# Substitutions in a minibinder against a putative Bacteroidota endonuclease

The target was a putative endonuclease from Bacteroidota, or possibly one domain of it.

Target sequence: MFCVYVLYSFSAKRLYTGMTSDLITRFKFHNEKSTKGHTIRYRPWYCIHVEFFSTKSEALLREKELKSGKGRDWIKSNIIPQYL

Starting binder sequence: ELEEILKFLEKLLKEVARYVNDAEFAMEVIEEIREAVRTSKDPEEAVKKLKEIAKKVIIKAVRKLIEEQ

Modelled complex:
Amino acid sequence: MFCVYVLYSFSAKRLYTGMTSDLITRFKFHNEKSTKGHTIRYRPWYCIHVEFFSTKSEALLREKELKSGKGRDWIKSNIIPQYL
Amino acid sequence: ELEEILKFLEKLLKEVARYVNDAEFAMEVIEEIREAVRTSKDPEEAVKKLKEIAKKVIIKAVRKLIEEQ
Repeated sequence: MFCVYVLYSFSAKRLYTGMTSDLITRFKFHNEKSTKGHTIRYRPWYCIHVEFFSTKSEALLREKELKSGKGRDWIKSNIIPQYL
Repeated sequence: ELEEILKFLEKLLKEVARYVNDAEFAMEVIEEIREAVRTSKDPEEAVKKLKEIAKKVIIKAVRKLIEEQ
């Protein structure tokens, strides 16, 4: 089972979309262990959305959709308001 | 797949127990899982409910790890 997840930095107003089979480990990586400067600067990253897929190919397709401009607009319109 | 989502939830609960350390939260999740299985008319409906539970658990667990540290 594969997860497509959306992280949000409320302070930076930035989205991050990824795909994993091991979500809690991936979350700890983004908030604790990543060495990339811009991801460290925007901590903390909250998880605001998750979708599940049986196959990696389905998950990768959805990840690509959510990373697109249309996908980001969808997240901003349908997901982020639940946290305001 | 019912078995796949149940296996995922089992792993998720072990991680929540290890990192979040909130017995009331863990018990709430277990009860939600039992109710979803009990009230579903077929495996497909159960899978749908269990996926929604998993999403909520992940979102709340991540929030607790951030705010309670």

All structures and binding outcomes here were predicted computationally, and none was measured in an experiment.

## Variant 1

With phenylalanine in place of Lys51, glutamate in place of Ile59 and tyrosine in place of Gln69, predicted affinity was far lower. The complex could not be modelled reliably. In helix 3 of the parent sequence, Lys51 had lain against target Phe52 and Ile59 against target Cys47 and Ile48, while Gln69 had no steady partner. A charge beside those nonpolar residues may have been costly.

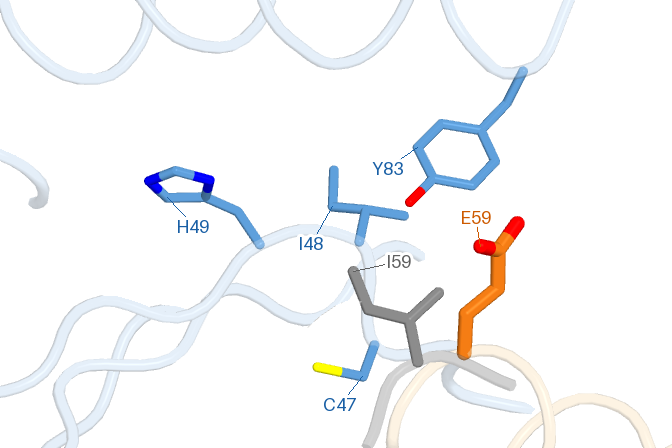
Glutamate in place of Ile59, overlaid on the parent pose near target Cys47, Ile48 and Tyr83, with the old side chain gray, the new one orange and target residues blue. In every panel, a dashed line is a polar contact in that particular model; the text goes by what most predictions agree on, which may be fewer bonds.

## Variant 2

Methionine in place of Phe8 and tyrosine in place of Lys11, both in helix 1, were predicted to impair binding severely. No dependable pose emerged. Phe8 had covered target Met1, Cys3 and Phe52, and Lys11 had formed a salt bridge with target Asp22. Tyrosine could not supply that charge, though the two effects were inseparable.

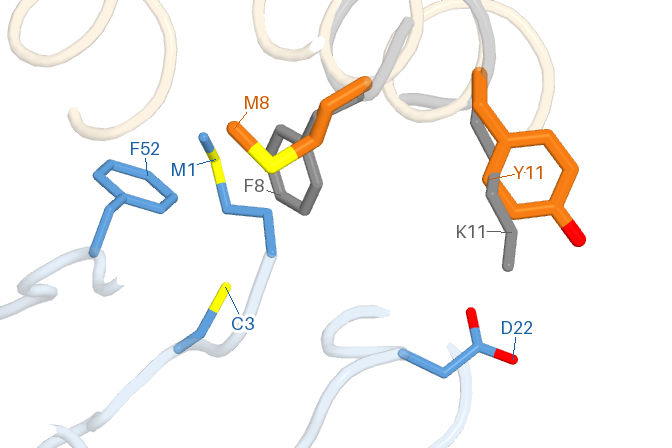
Methionine in place of Phe8 and tyrosine in place of Lys11, overlaid on the parent pose near target Met1, Cys3, Asp22 and Phe52.

## Variant 3

Glutamate in place of Phe8, valine in place of Ile53 and valine in place of Ile66 gave higher predicted affinity. Glu8 retained only target Met1, Val66 kept target Pro44 and Tyr46 but left Phe27, and position 53 stayed off the interface. The binder shifted, losing the Lys11 salt bridge while bringing Leu9, Leu12 and Val16 against target Met1, Phe52 and Ile24, respectively. The new seating may have outweighed the losses. This became the parent sequence.

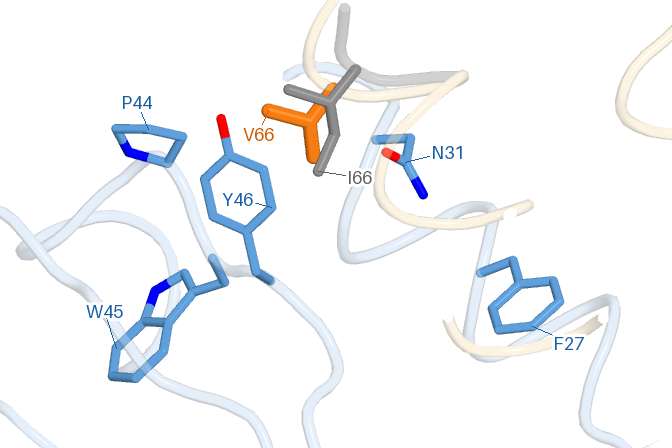
Valine in place of Ile66, with target Phe27, Pro44 and Tyr46.

## Variant 4

Arginine in place of Tyr19 and glutamate in place of Arg63 were expected to reduce affinity. In helix 1, Tyr19 had contacted target Ile24 and Lys28 and hydrogen-bonded to Glu32. Arg19 kept Ile24 but turned to target Asp22 for a salt bridge and Thr25 for a hydrogen bond. In helix 3, Glu63 only grazed target Tyr46, where Arg63 had rested. The new polar contacts apparently did not repay the lost packing.

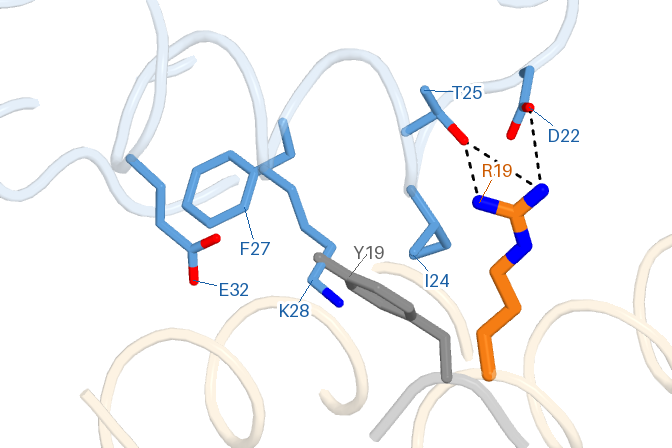
Arginine in place of Tyr19, with target Asp22, Ile24, Thr25, Lys28 and Glu32.

## Variant 5

Leucine in place of Ile58 and isoleucine in place of Glu67 made a variant far inferior by the score. Its placement was uncertain. Ile58 had occupied a hydrophobic patch formed by target Leu23, Phe27, Val50 and Phe52, where different branching might fit poorly. Isoleucine at 67 also could not reproduce the hydrogen bond from Glu67 to target Tyr46.

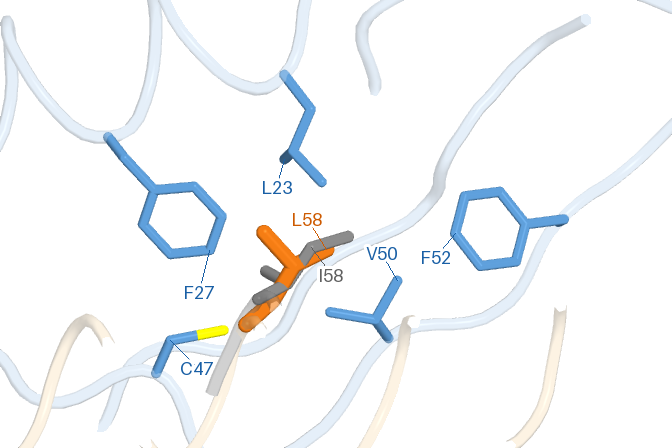
Leucine in place of Ile58, with target Leu23, Phe27, Val50 and Phe52.

## Variant 6

Predicted affinity was much lower with tyrosine in place of Glu8 and arginine in place of Ile58. No credible complex was obtained. Glu8 had touched only target Met1, whereas Ile58 had sat within the hydrophobic patch. Burying arginine's charge there was a plausible cause, although the tyrosine may have contributed.

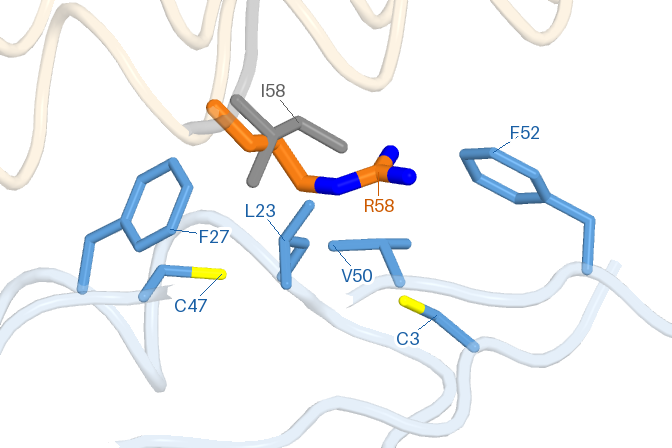
Arginine in place of Ile58, overlaid on the parent pose near target Leu23, Phe27, Val50 and Phe52.

## Variant 7

Glutamate in place of Lys55, together with leucine in place of Ile58, was predicted to impair binding greatly. The pose was again unresolved. Lys55 had rested against target Val50, next to the acidic Glu51, so reversing its charge may have been unfavorable. Leu58, shared with variant 5, was also suspect.

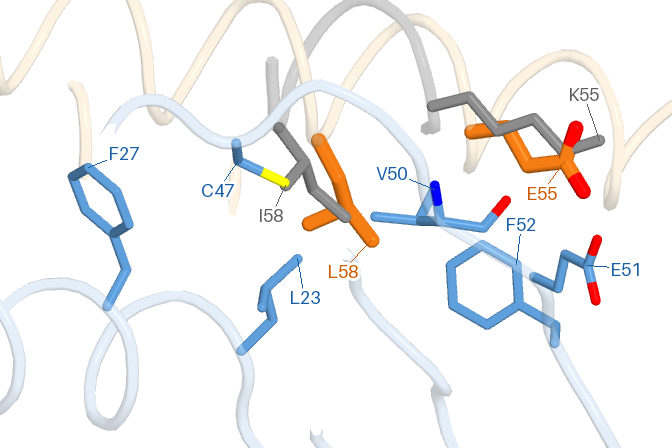
Glutamate in place of Lys55 and leucine in place of Ile58, with target Leu23, Val50, Glu51 and Phe52.

## Variant 8

Phenylalanine in place of Ile58 and methionine in place of Val66 were expected to reduce affinity sharply. Phe58 kept target Leu23, Val50 and Phe52 but lost Phe27, and Met66 exchanged target Pro44 for Phe10 while holding Tyr46. The binder moved, and Ile59 left target Cys47 and Ile48. Together, the larger side chains may have levered helix 3 off that strand.

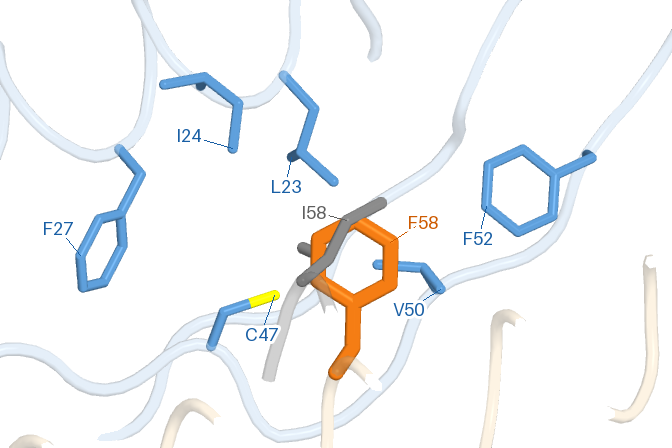
Phenylalanine in place of Ile58, with target Leu23, Phe27, Val50 and Phe52.

## Variant 9

Methionine in place of Glu4 and serine in place of Val62 were predicted to improve binding. Position 4 had no steady target contact before or after. Val62 had touched target Phe27, Tyr46 and Cys47; Ser62 gave up Tyr46 but added a hydrogen bond to the Cys47 backbone. A small hydroxyl seemed suited to this strand's exposed backbone, although binder Glu8 also gained a hydrogen bond, to the backbone of target Met1. Both substitutions were carried forward.

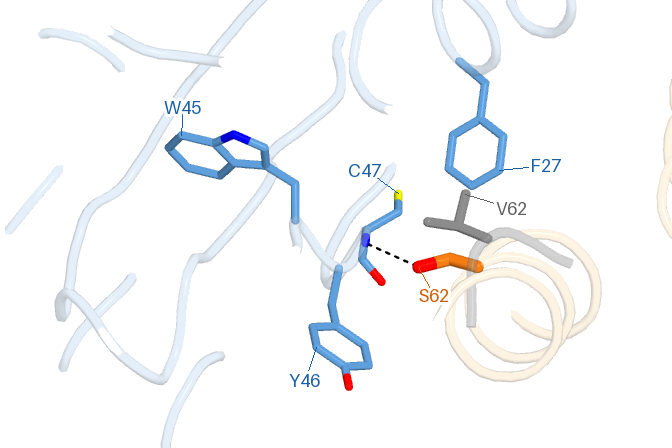
Serine in place of Val62, with target Phe27, Tyr46 and Cys47.

## Variant 10

The combination of asparagine in place of Glu15, leucine in place of Ala54 and histidine in place of Ile58 was far inferior by the score. Asn15 hydrogen-bonded to target Asp22, and Leu54 kept alanine's contact with target Phe52. His58 retained target Leu23 but traded Val50 for Ile24 and Phe52. The pose shifted, and binder Glu8, Leu9 and Leu12 lost interactions as others formed. Crowding near target Phe52 or a poorly satisfied imidazole might have been responsible.

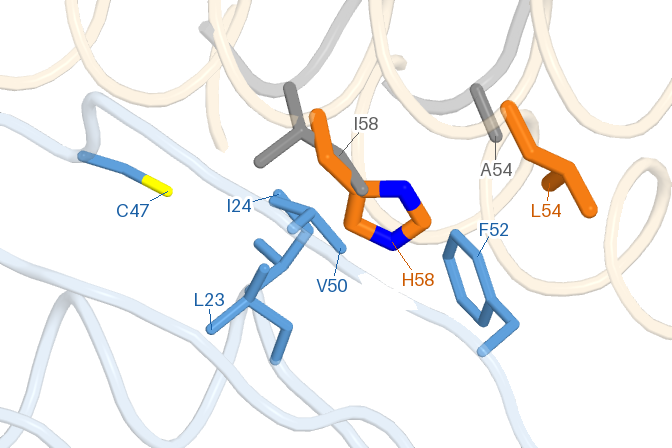
Leucine in place of Ala54 and histidine in place of Ile58, with target Leu23, Ile24, Val50 and Phe52.

## Variant 11

Phenylalanine in place of Tyr19, leucine in place of Ile58 and asparagine in place of Leu65 left predicted affinity far lower. No trustworthy pose was found. The substitutions removed the hydroxyl with which Tyr19 had bonded to target Glu32, reshaped the side chain facing target Leu23 and Val50, and put an amide where Leu65 had met target Phe27. Any of these could have mattered.

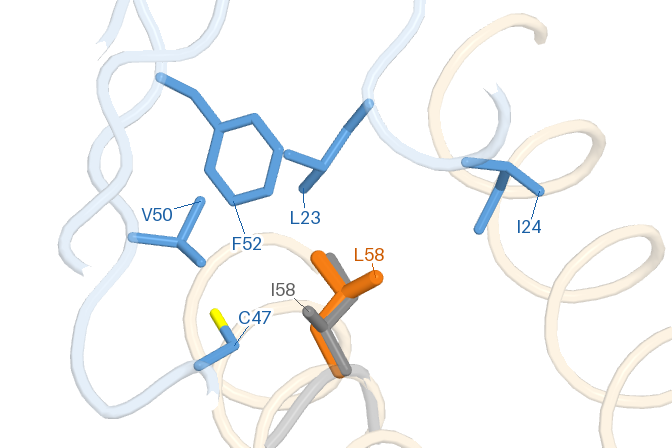
Leucine in place of Ile58, with target Leu23, Val50 and Phe52.

## Variant 12

With isoleucine in place of Leu12 and glutamine in place of Glu15, predicted affinity was essentially unchanged. Leu12 had nestled against target Leu23 and Phe52, whereas Ile12 only brushed Ile24 and Phe52. Gln15 firmed up glutamate's marginal contact with target Ile24 and hydrogen-bonded to Asp22 and Thr25. Gains and losses appeared to cancel, and the parent sequence was kept.

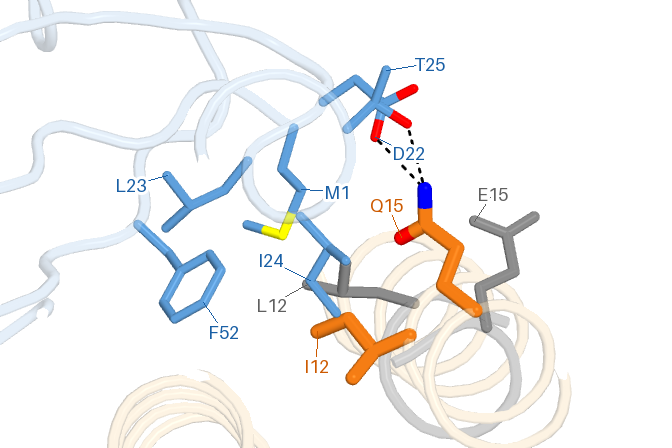
Isoleucine in place of Leu12 and glutamine in place of Glu15, with target Asp22, Leu23, Ile24, Thr25 and Phe52.

## Variant 13

Glutamate in place of Ala23 and leucine in place of Ala61 were expected to enhance affinity. Binder position 23, in helix 2, remained clear of the target. Leu61 reached target Ile24, which alanine had not, plausibly extending the hydrophobic interface. The pose also shifted: binder Glu1 and Met4 engaged target Ser54, and Met4 met target Met1 as Glu8 and Leu9 left it. The variant became the parent sequence.

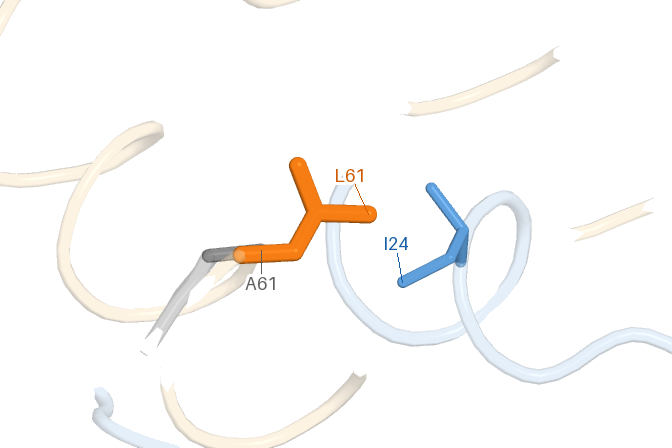
Leucine in place of Ala61, with target Ile24.

## Variant 14

Isoleucine in place of Ala26 and alanine in place of Ser62 were predicted to impair binding heavily. Position 26 faced no target residue in either form. Ala62 still touched target Phe27 but lost Cys47, including the backbone hydrogen bond, and binder Glu15 and Tyr19 slipped off target Ile24. The missing hydroxyl was the more direct explanation, though Ile26 could have disturbed the binder's fold.

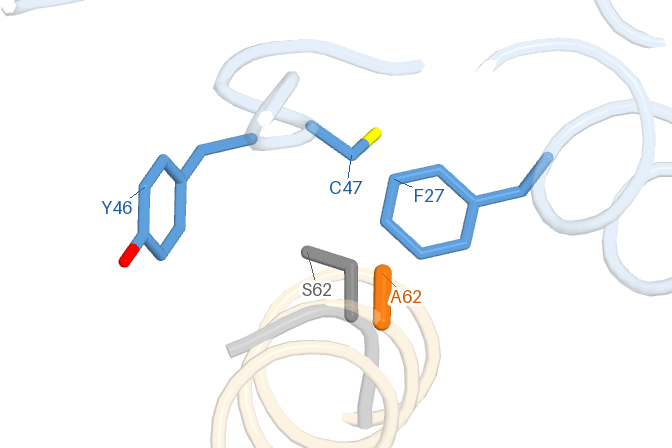
Alanine in place of Ser62, with target Phe27, Tyr46 and Cys47.

## Variant 15

Predicted affinity was far lower with methionine in place of Ile5 and alanine in place of Ser62. Met5 made only glancing contact with target Met1, against which Ile5 had packed. Ala62 again lost target Cys47. Seeing this loss alongside a different second substitution strengthened the inference that the serine's hydrogen bond mattered.

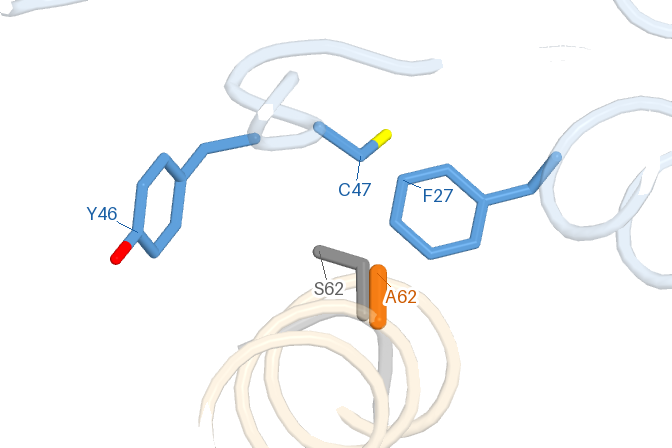
Alanine in place of Ser62, beside target Phe27, Tyr46 and Cys47.

## Variant 16

Methionine in place of Ile5, alanine in place of Val57 and tyrosine in place of Ile58 produced a variant superior by the score. Met5 now bridged target Met1 and Phe52, while position 57 remained outside the interface. Tyr58 kept target Leu23 and Phe52, exchanging Cys47 and Val50 for Ile24. Binder Ile59 gained target Cys47, and Leu65 gained Ile24.

The smaller Ala57 may have helped accommodate the ring, but the contacts did not explain why tyrosine fared differently from phenylalanine or histidine, each tried in another background. All three substitutions were carried forward.

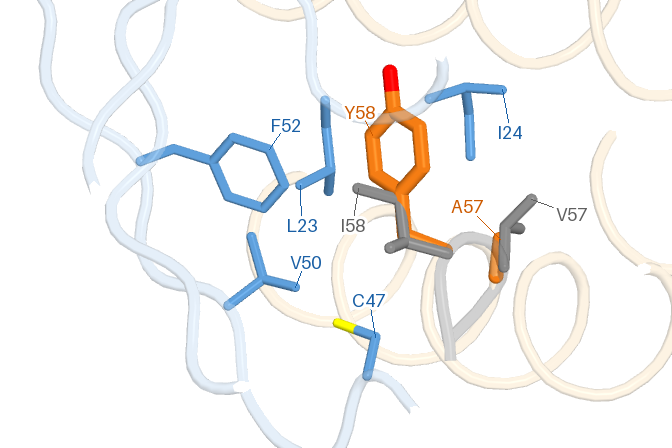
Alanine in place of Val57 and tyrosine in place of Ile58, with target Leu23, Ile24, Val50 and Phe52.

## Variant 17

Isoleucine in place of Val29, phenylalanine in place of Leu61 and alanine in place of Ser62 were expected to reduce affinity. Position 29 stayed away from the target, and Phe61 preserved leucine's contact with target Ile24. Ala62 once more forfeited the hydrogen bond to target Cys47, a likely contributor. Binder Leu65 also lost target Ile24 and Phe27, perhaps displaced by the bulkier Phe61.

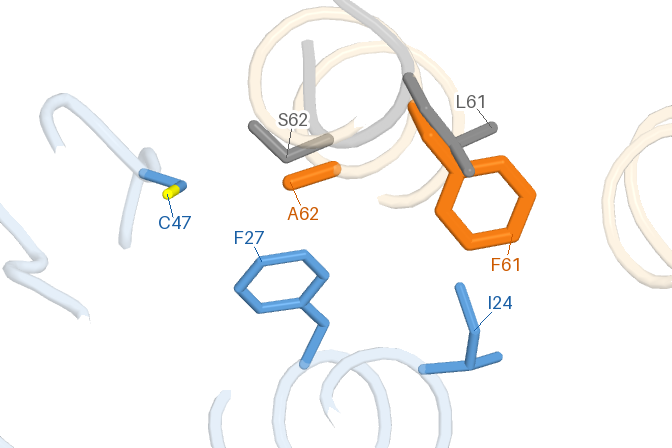
Phenylalanine in place of Leu61 and alanine in place of Ser62, with target Ile24, Phe27 and Cys47.

## Variant 18

Histidine in place of Lys11, glutamate in place of Leu61 and asparagine in place of Leu65 were predicted to impair binding drastically. The binder could not be placed with confidence. Lys11 had paired with target Asp22 and hydrogen-bonded to the Ser21 backbone, and the leucines had together covered target Ile24 and Phe27. The variant probably sacrificed both a charge pair and a hydrophobic surface.

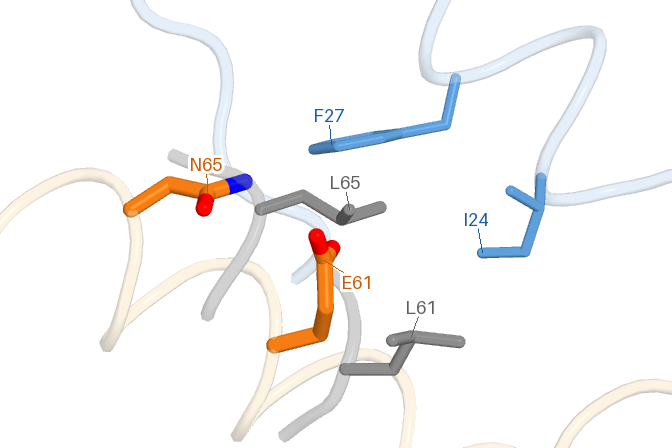
Glutamate in place of Leu61 and asparagine in place of Leu65, overlaid on the parent pose near target Ile24 and Phe27.

## Final design and the target's preferences

Variant 16 was the best overall, combining its substitutions with those of variants 3, 9 and 13. Its interface was modelled confidently, and its predicted affinity was far higher than that of the starting binder.

Final binder sequence: ELEMMLKELEKLLKEVARYVNDEEFAMEVIEEIREAVRTSKDPEEAVKKLKEVAKKAYIKLSRKLVEEQ

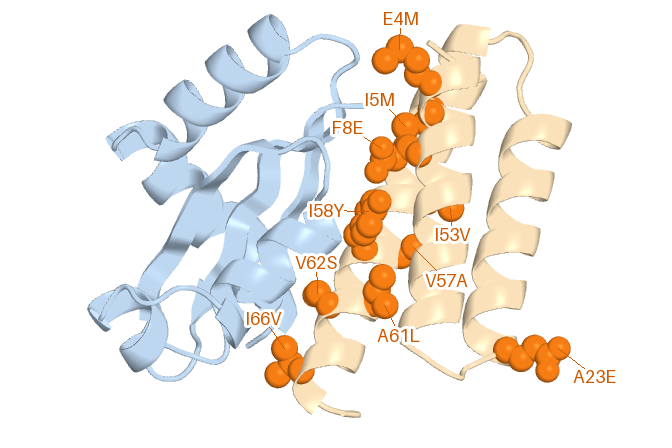
The final complex, with the target pale blue, the binder pale orange and side chains that differ from the start as orange spheres.

The predictions favored a mostly hydrophobic face on helix 3: Tyr58 against target Leu23, Ile24 and Phe52, Ile59 against Cys47, Ile48 and Tyr83, and leucines at 61 and 65 over Ile24 and Phe27. Within it, they favored a small hydrogen-bonding serine at 62 for the target's Cys47 backbone. Arg63, Val66 and Glu67 surrounded target Tyr46. On helix 1, methionines at 4 and 5 covered target Met1, Lys11 supplied a positive charge for Asp22, and Tyr19 lay against Ile24 and Lys28.

The predictions disfavored variants with alanine at 62, with leucine, arginine, histidine or phenylalanine at 58, or with charged or polar replacements at 59, 61 and 65. Since every variant combined substitutions, these preferences were inferences, best supported where a pattern recurred, as with Ala62 and Leu58.